Client: The target is a DUF3067 domain-containing protein from Cyanobacteriota: MTGQELRQMLIDKWGHSYDVQLRRSQGKIFLQVMWKYLEQASFPMTEDEYQAHLDTIANYLHALGGTMQVQTFITQTRDRPRLGKAVSIPLDLGERASEWIL

The starting nanobody, numbered sequentially along its chain, is: EVQLVESGGGVVQPGGSLRLSCAASGFTIRNYYMRWYRQAAGIERELIASIGRSGQIYYVKSVKGRFTISRDNSENTMYLQMNSLRAEDTGLYYCATLIPDEDTDGITFHWGQGTLVTVSS

Modelled complex:
Amino acid sequence: MTGQELRQMLIDKWGHSYDVQLRRSQGKIFLQVMWKYLEQASFPMTEDEYQAHLDTIANYLHALGGTMQVQTFITQTRDRPRLGKAVSIPLDLGERASEWIL
Amino acid sequence: EVQLVESGGGVVQPGGSLRLSCAASGFTIRNYYMRWYRQAAGIERELIASIGRSGQIYYVKSVKGRFTISRDNSENTMYLQMNSLRAEDTGLYYCATLIPDEDTDGITFHWGQGTLVTVSS
Repeated sequence: MTGQELRQMLIDKWGHSYDVQLRRSQGKIFLQVMWKYLEQASFPMTEDEYQAHLDTIANYLHALGGTMQVQTFITQTRDRPRLGKAVSIPLDLGERASEWIL
Repeated sequence: EVQLVESGGGVVQPGGSLRLSCAASGFTIRNYYMRWYRQAAGIERELIASIGRSGQIYYVKSVKGRFTISRDNSENTMYLQMNSLRAEDTGLYYCATLIPDEDTDGITFHWGQGTLVTVSS
């Protein structure tokens, strides 16, 4: 999955190019789909900066082995990003998930 | 500044052995999940081995039994012992870790520059 494919999946699901962040919570890793998006006038990145960011996140997802988990979760979820509430996608790193030290 | 420096790559015949090193600075490797990746020509980087804080070890099937990951916390260095090398093991070998920002909980991957392993007769 490329950064452009990730962007398209966000657009197809929720209608906008949402910001995404890879974050730690309680020693685990999540991909968070934030409530801000590129098409907002106040969004702090240019389109080129946003696309470079998504390419970086997609590369991280591949390195973590989490690409299919993200795709499946987004396809199935009924949640959407809302002001102050991200959609948090847990990355199940298989049998090593409990060994994560971040 | 977090740095990872791989070394120990070289040219070896099939069936041979190499020991790779990953020297870390700017953080203490004992506290972090450490990984080896391999990149063959025309292929994306793939995880091949990892070692966790509690010493739990993972290998992909293609290297299990031939490669051994280890670390020396006193030298802040991780190793990959590669035995019974095959032509398909040829590639750039990277060590990597994930470092969280303690203020934001954002996560950054750190990679070394890679060390080249060539297995040819």

Consultant: Every structure and binding outcome here is a computed prediction, not a measurement.

Client: In round 1, is the Y33F+L98G variant a stronger or a weaker candidate for binding?

Consultant: Weaker, the predictions suggest. In the starting binder, Y33 in CDR1 rests against target W100, and L98 in CDR3 meets target W100 and L102. The variant has no reliable pose. Glycine may remove useful bulk and loosen the loop, but the two mutations cannot be judged separately. The start remains the baseline.

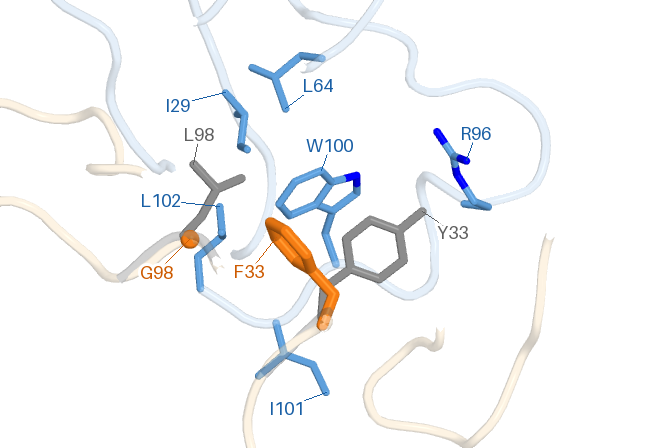
Y33F+L98G overlaid on the earlier pose near target W100 and L102, with old side chains gray, new ones orange and target residues blue. Dashes in these pictures mark polar contacts in a single prediction; the text goes by what most predictions agree on, which may be fewer bonds.

Client: With S54Y, would the binder hold the target more firmly?

Consultant: No, less firmly, as modelled. The binder's S54, in CDR2, has no steady target contact to lose, and the variant's placement is uncertain, so the contacts do not explain the drop. Serine stays.

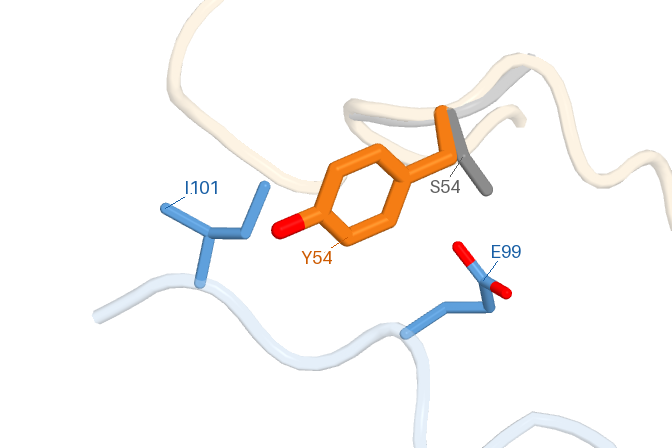
S54Y overlaid on the earlier pose, near target E99 and I101.

Client: Is G106I likely to strengthen binding?

Consultant: Yes, the predicted gain is large. In CDR3, G106 only grazes target L22 and R23, whereas isoleucine packs against target Q21 and R23. Binder D105 also settles against R23, although binder L98 loses its packing with target W100 and L102. The branched side chain probably covers the nonpolar stems of Q21 and R23 and may stiffen the loop. G106I joins the baseline.

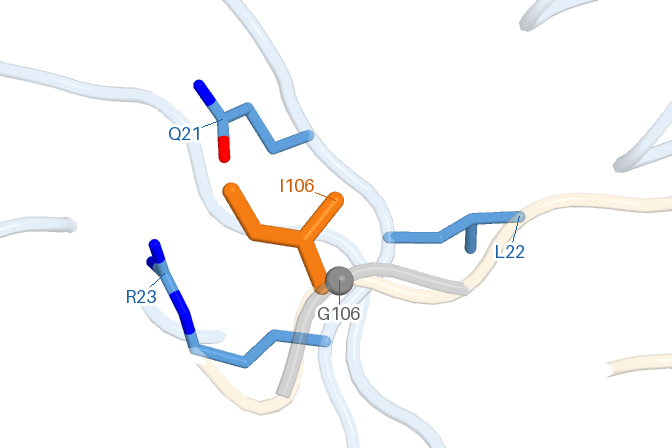
G106I beside target Q21, L22 and R23.

Client: Which binds more tightly, the R53I variant or that baseline?

Consultant: Neither; their predictions look equivalent. R53 in CDR2 lies against target L102 and hydrogen-bonds to its backbone, while isoleucine makes no lasting contact. Those interactions apparently add little overall. The baseline keeps R53.

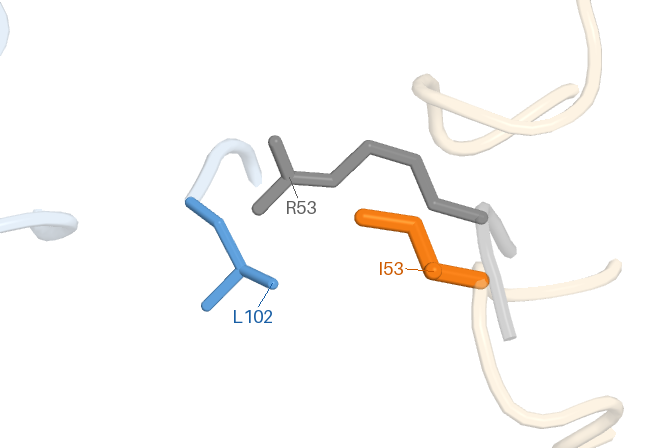
R53I with target L102.

Client: Does D105Q+I106E make a stronger or a weaker candidate?

Consultant: Weaker, by prediction, so neither is kept. At binder position 105, glutamine preserves the backbone hydrogen bond and packing with target R24, but trades the salt bridge for a hydrogen bond and stops packing against target R23. Glutamate at 106 only brushes target Q21, L22 and R23, and binder P100 loses target L102. Lost charge pairing and lost packing could both contribute.

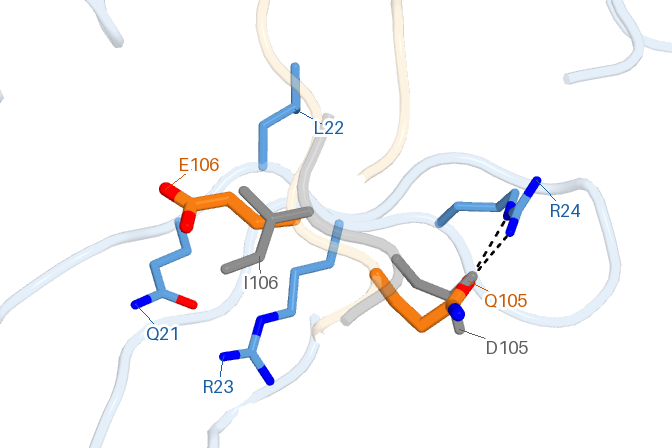
D105Q+I106E along target Q21, L22, R23 and R24.

Client: Would D105T alone give a firmer hold?

Consultant: No, a far weaker one is predicted, with no dependable pose. Binder D105 lies against target R23 and R24, engaging R24 through both backbone and charge. Threonine is neutral and branches close to the backbone, so it may distort the loop as well as forfeit the salt bridge. That could explain why the glutamine variant suffers less. D105 stays.

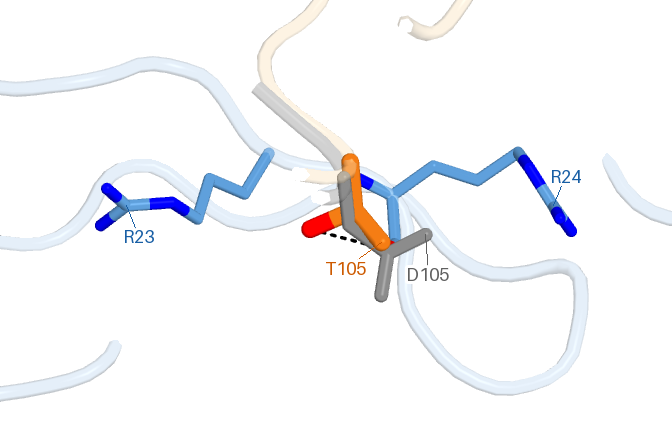
D105T beside target R23 and R24.

Client: Is L98Y+I107D likely to strengthen binding?

Consultant: No, it is expected to weaken it greatly, and the baseline stands. Binder L98 only skims target I29, L64 and I101, but I107 in CDR3 pairs backbones with target L22 and nestles among L22, R23, R24 and I29. The variant cannot be placed with confidence. Putting a charge against that largely nonpolar patch is a plausible cause, though the bulky tyrosine may also matter.

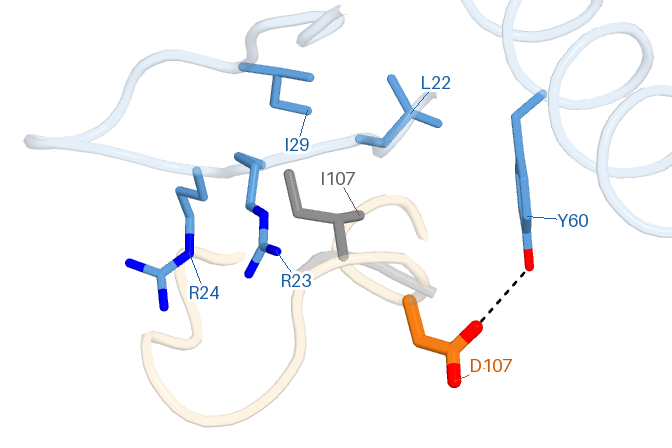
I107D among target L22, R23, R24 and I29.

Client: Compare F109Y with the baseline: which binds more tightly?

Consultant: The baseline, by a wide predicted margin. F109 in CDR3 sits against the target's helical residues Y60, A63 and L64. Tyrosine adds only a hydroxyl, yet no convincing pose emerges. Perhaps this surface offers neither room nor a hydrogen-bond partner for a polar tip. The mutation is dropped.

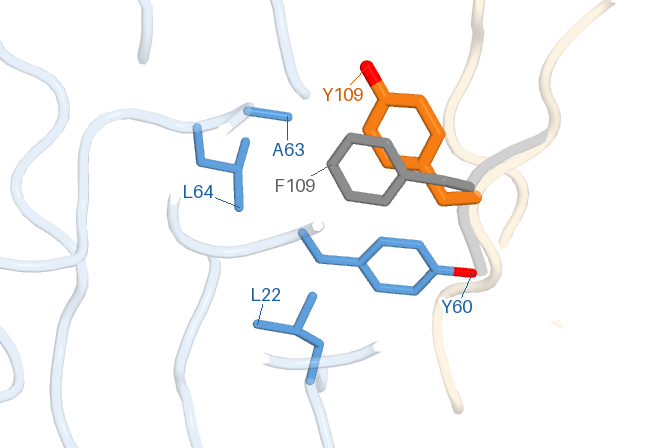
F109Y overlaid on the earlier pose, near target Y60, A63 and L64.

Client: Is the L98V variant a stronger or a weaker candidate?

Consultant: Weaker, as computed. The binder's leucine lightly touches target I29, L64 and I101; the shorter valine just reaches I101, and binder D105 loses its packing against target R23. Leucine's length may help support CDR3 even with little direct contact, and it stays.

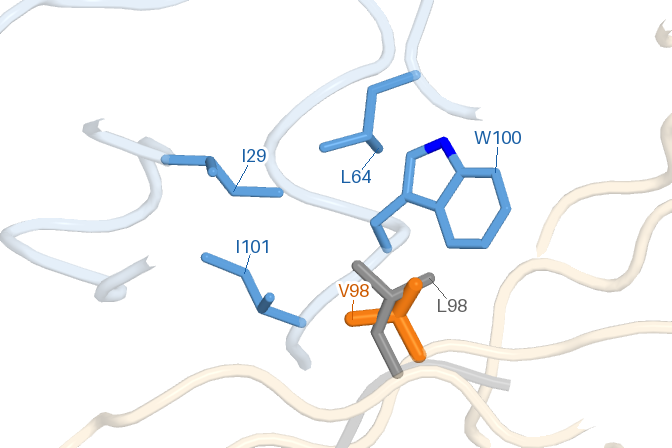
L98V near target I29, L64, W100 and I101.

Client: With Y58D+T104W, would the binder hold on more firmly?

Consultant: No, much less firmly in the predictions, so both are left out. Y58 in CDR2 leans on target R96, and T104 in CDR3 has a backbone hydrogen bond to target R23. The variant's contacts are too uncertain to describe. Losing one ring or crowding the loop with another could be responsible.

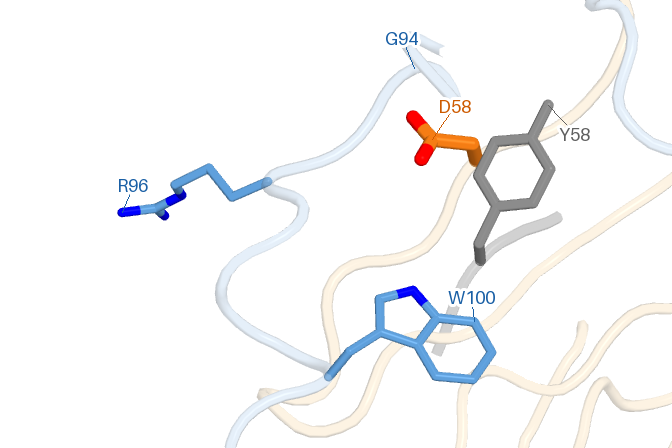
Y58D near target G94, R96 and W100.

Client: Is Y33I likely to strengthen binding?

Consultant: Yes, that is the prediction. In the current baseline, binder Y33 contacts target E99, W100 and I101; isoleucine contacts E99 and L102. A smaller nonpolar side chain may fit the target's C-terminal end more comfortably. The baseline now carries Y33I+G106I.

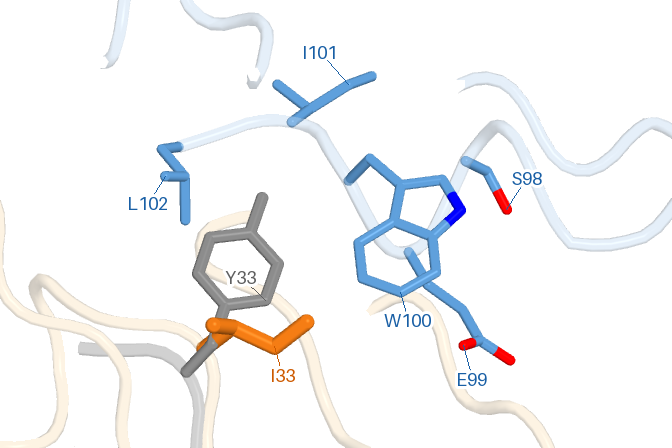
Y33I beside target E99, W100, I101 and L102.

Client: Between R35H and this baseline, which binds more tightly?

Consultant: The baseline is predicted to, and R35 stays. This CDR1 arginine forms a salt bridge with target E99 and rests on W100, despite the target's positive R96 nearby. Histidine instead meets target Y60 in a shifted pose. In the binder's framework, Y37 loses target A63, and E44 swaps packing on target H62 for the like-charged D55. A new backbone hydrogen bond from binder L47 to target N59 seems insufficient compensation.

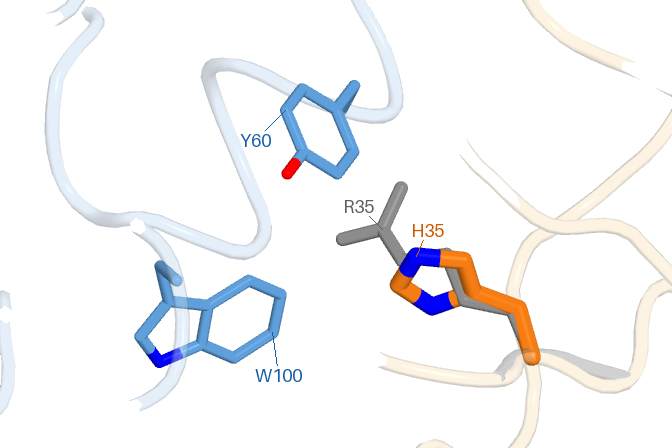
R35H with target Y60 and W100, the old binder overlaid on the new pose.

Client: Would R35Y be a stronger or a weaker candidate?

Consultant: Far weaker, according to the predictions. Tyrosine retains the packing against target W100 but loses the salt bridge to target E99. Together with histidine, this suggests that a ring cannot replace arginine's flexible reach and charged tip. The baseline is unchanged.

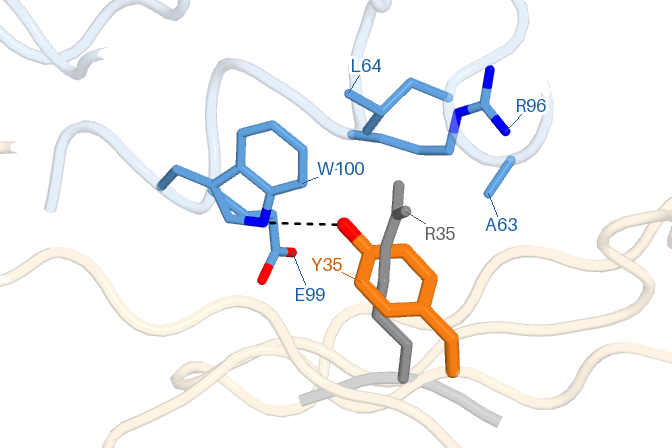
R35Y near target R96, E99 and W100.

Client: Would I33M+F109M hold the target more firmly?

Consultant: Yes, a firmer hold is predicted, and both enter the baseline. Binder M33 keeps target E99 but lets go of L102. Binder M109 keeps the backbone hydrogen bond to target Y60 and the packing against Y60 and A63, while giving up L22 and L64; binder L98 now meets L64. Flexible methionines may let the surfaces settle together, but neither mutation can take the credit alone.

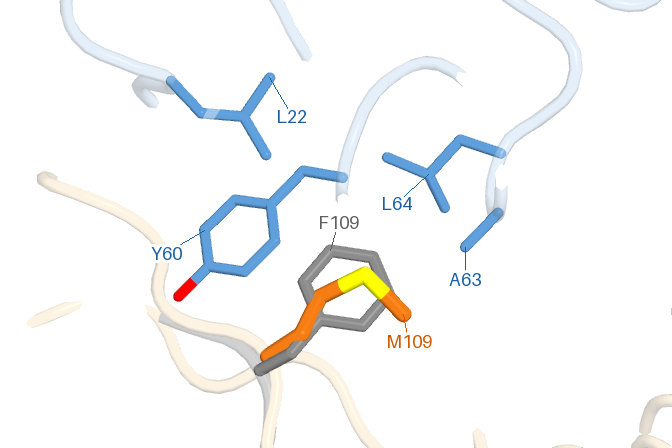
F109M among target L22, Y60, A63 and L64.

Client: Is T104D+I107Q likely to strengthen binding?

Consultant: No, predicted binding falls sharply, leaving no trustworthy pose. In the baseline, T104 makes its backbone hydrogen bond to target R23, and I107 fits among target L22, R23, R24, I29 and L102. A polar replacement at 107 again accompanies a large loss, which suggests a need for hydrophobic bulk, but again another mutation comes with it. Neither is kept.

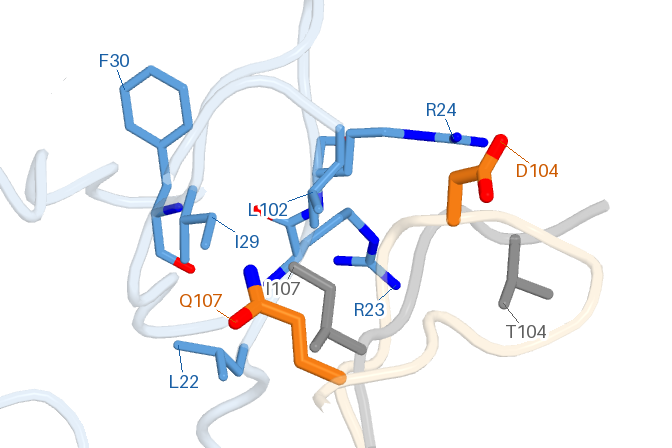
T104D+I107Q overlaid on the earlier pose, near target L22, R23, R24 and I29.

Client: Compare D101R with the baseline: which binds more tightly?

Consultant: The baseline, as modelled, so D101 stays. This CDR3 aspartate only grazes target R24, and arginine finds no steady partner. Elsewhere, binder Y32, M33 and R53 gain contacts with target I101, E95 and S98 respectively, while binder Y58 loses target R96 and binder P100 loses target L102. A positive charge near R24 may unsettle the loop, though these mixed changes give no clear explanation.

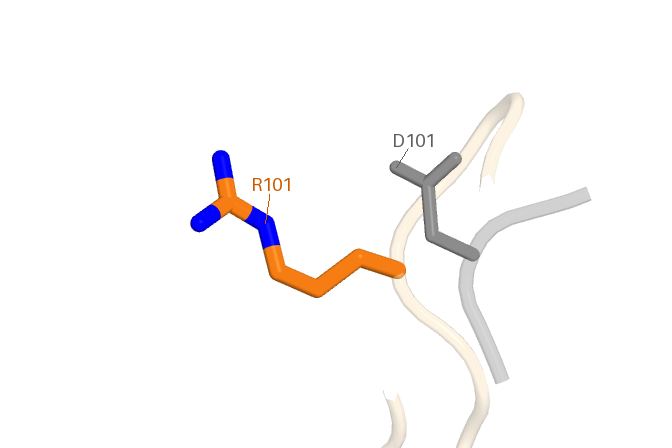
D101R, with no target residue close enough to be drawn.

Client: Is Y58F a stronger or a weaker candidate?

Consultant: Neither; it is predicted to be about equivalent. Binder Y58 lies against target R96 and E99, with a backbone hydrogen bond to E99, whereas phenylalanine merely brushes target E95. The contacts do not show why that costs so little. The baseline retains Y58.

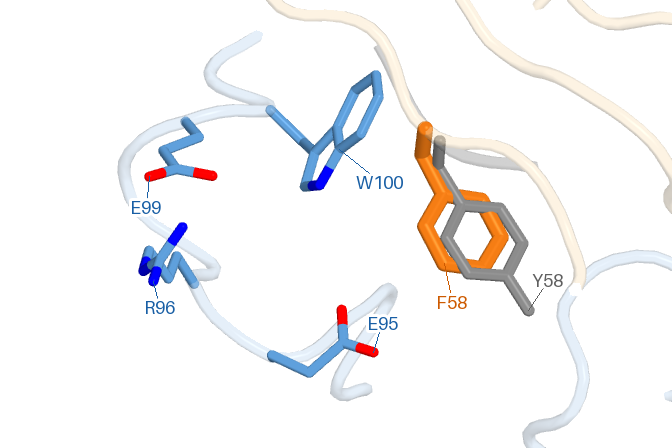
Y58F near target E95, R96 and E99.

Client: With R35Y+T108V, would the binder hold on more firmly?

Consultant: No, the expected hold is much weaker, and both are set aside. In this baseline, R35 hydrogen-bonds to the backbone of target A63; tyrosine instead packs against A63 and W100. Position 108 in CDR3 only skims target Y60 either way. The pose shifts: binder R53 and S54 reach target E99 and binder L98 reaches Y60, but binder Y37 loses A63 and binder E44 stops packing against target H62. R35Y is the likelier cause, given its earlier effect alone.

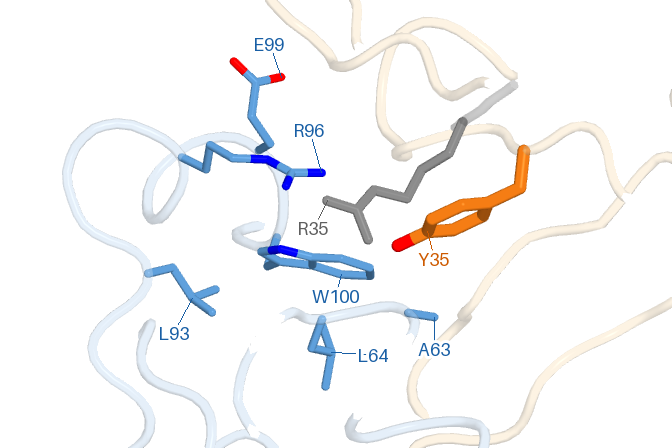
R35Y near target A63, L64, E99 and W100.

Client: Which design ranks highest overall?

Consultant: The one carrying Y33M+G106I+F109M, which has a confidently modelled interface and is predicted to bind far better than the start: EVQLVESGGGVVQPGGSLRLSCAASGFTIRNYMMRWYRQAAGIERELIASIGRSGQIYYVKSVKGRFTISRDNSENTMYLQMNSLRAEDTGLYYCATLIPDEDTDIITMHWGQGTLVTVSS

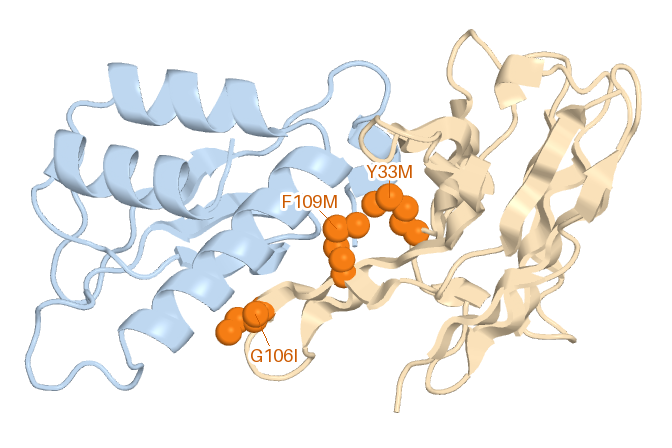
The whole final complex, with the target pale blue, the binder pale orange and side chains that differ from the start as orange spheres.

Client: What does this target want from a binder?

Consultant: The predictions favor a CDR3 that pairs its backbone with the target strand from Q21 to R24. On the binder, that means aspartate at 105 facing target R24, alongside acidic E102, and isoleucines at 106 and 107. The evidence is direct for 105 and 106, while that for 107 comes from paired mutations.

Against the target helix from Y60 to L64, they favor a nonpolar side chain at binder position 109, leucine at 98 and arginine at 35, with framework Y37, E44 and W111 meeting target H62 and A63. Near target E99, binder position 33 does well with isoleucine, or with methionine when accompanied by M109. Binder positions 53 and 58 tolerate isoleucine and phenylalanine respectively, without gain.

The changes to avoid in the binder are histidine or tyrosine at 35, tyrosine at 54 or 109, a shorter side chain at 98, arginine at 101, loss of the charge at 105 and, probably, polar residues at 106 and 107.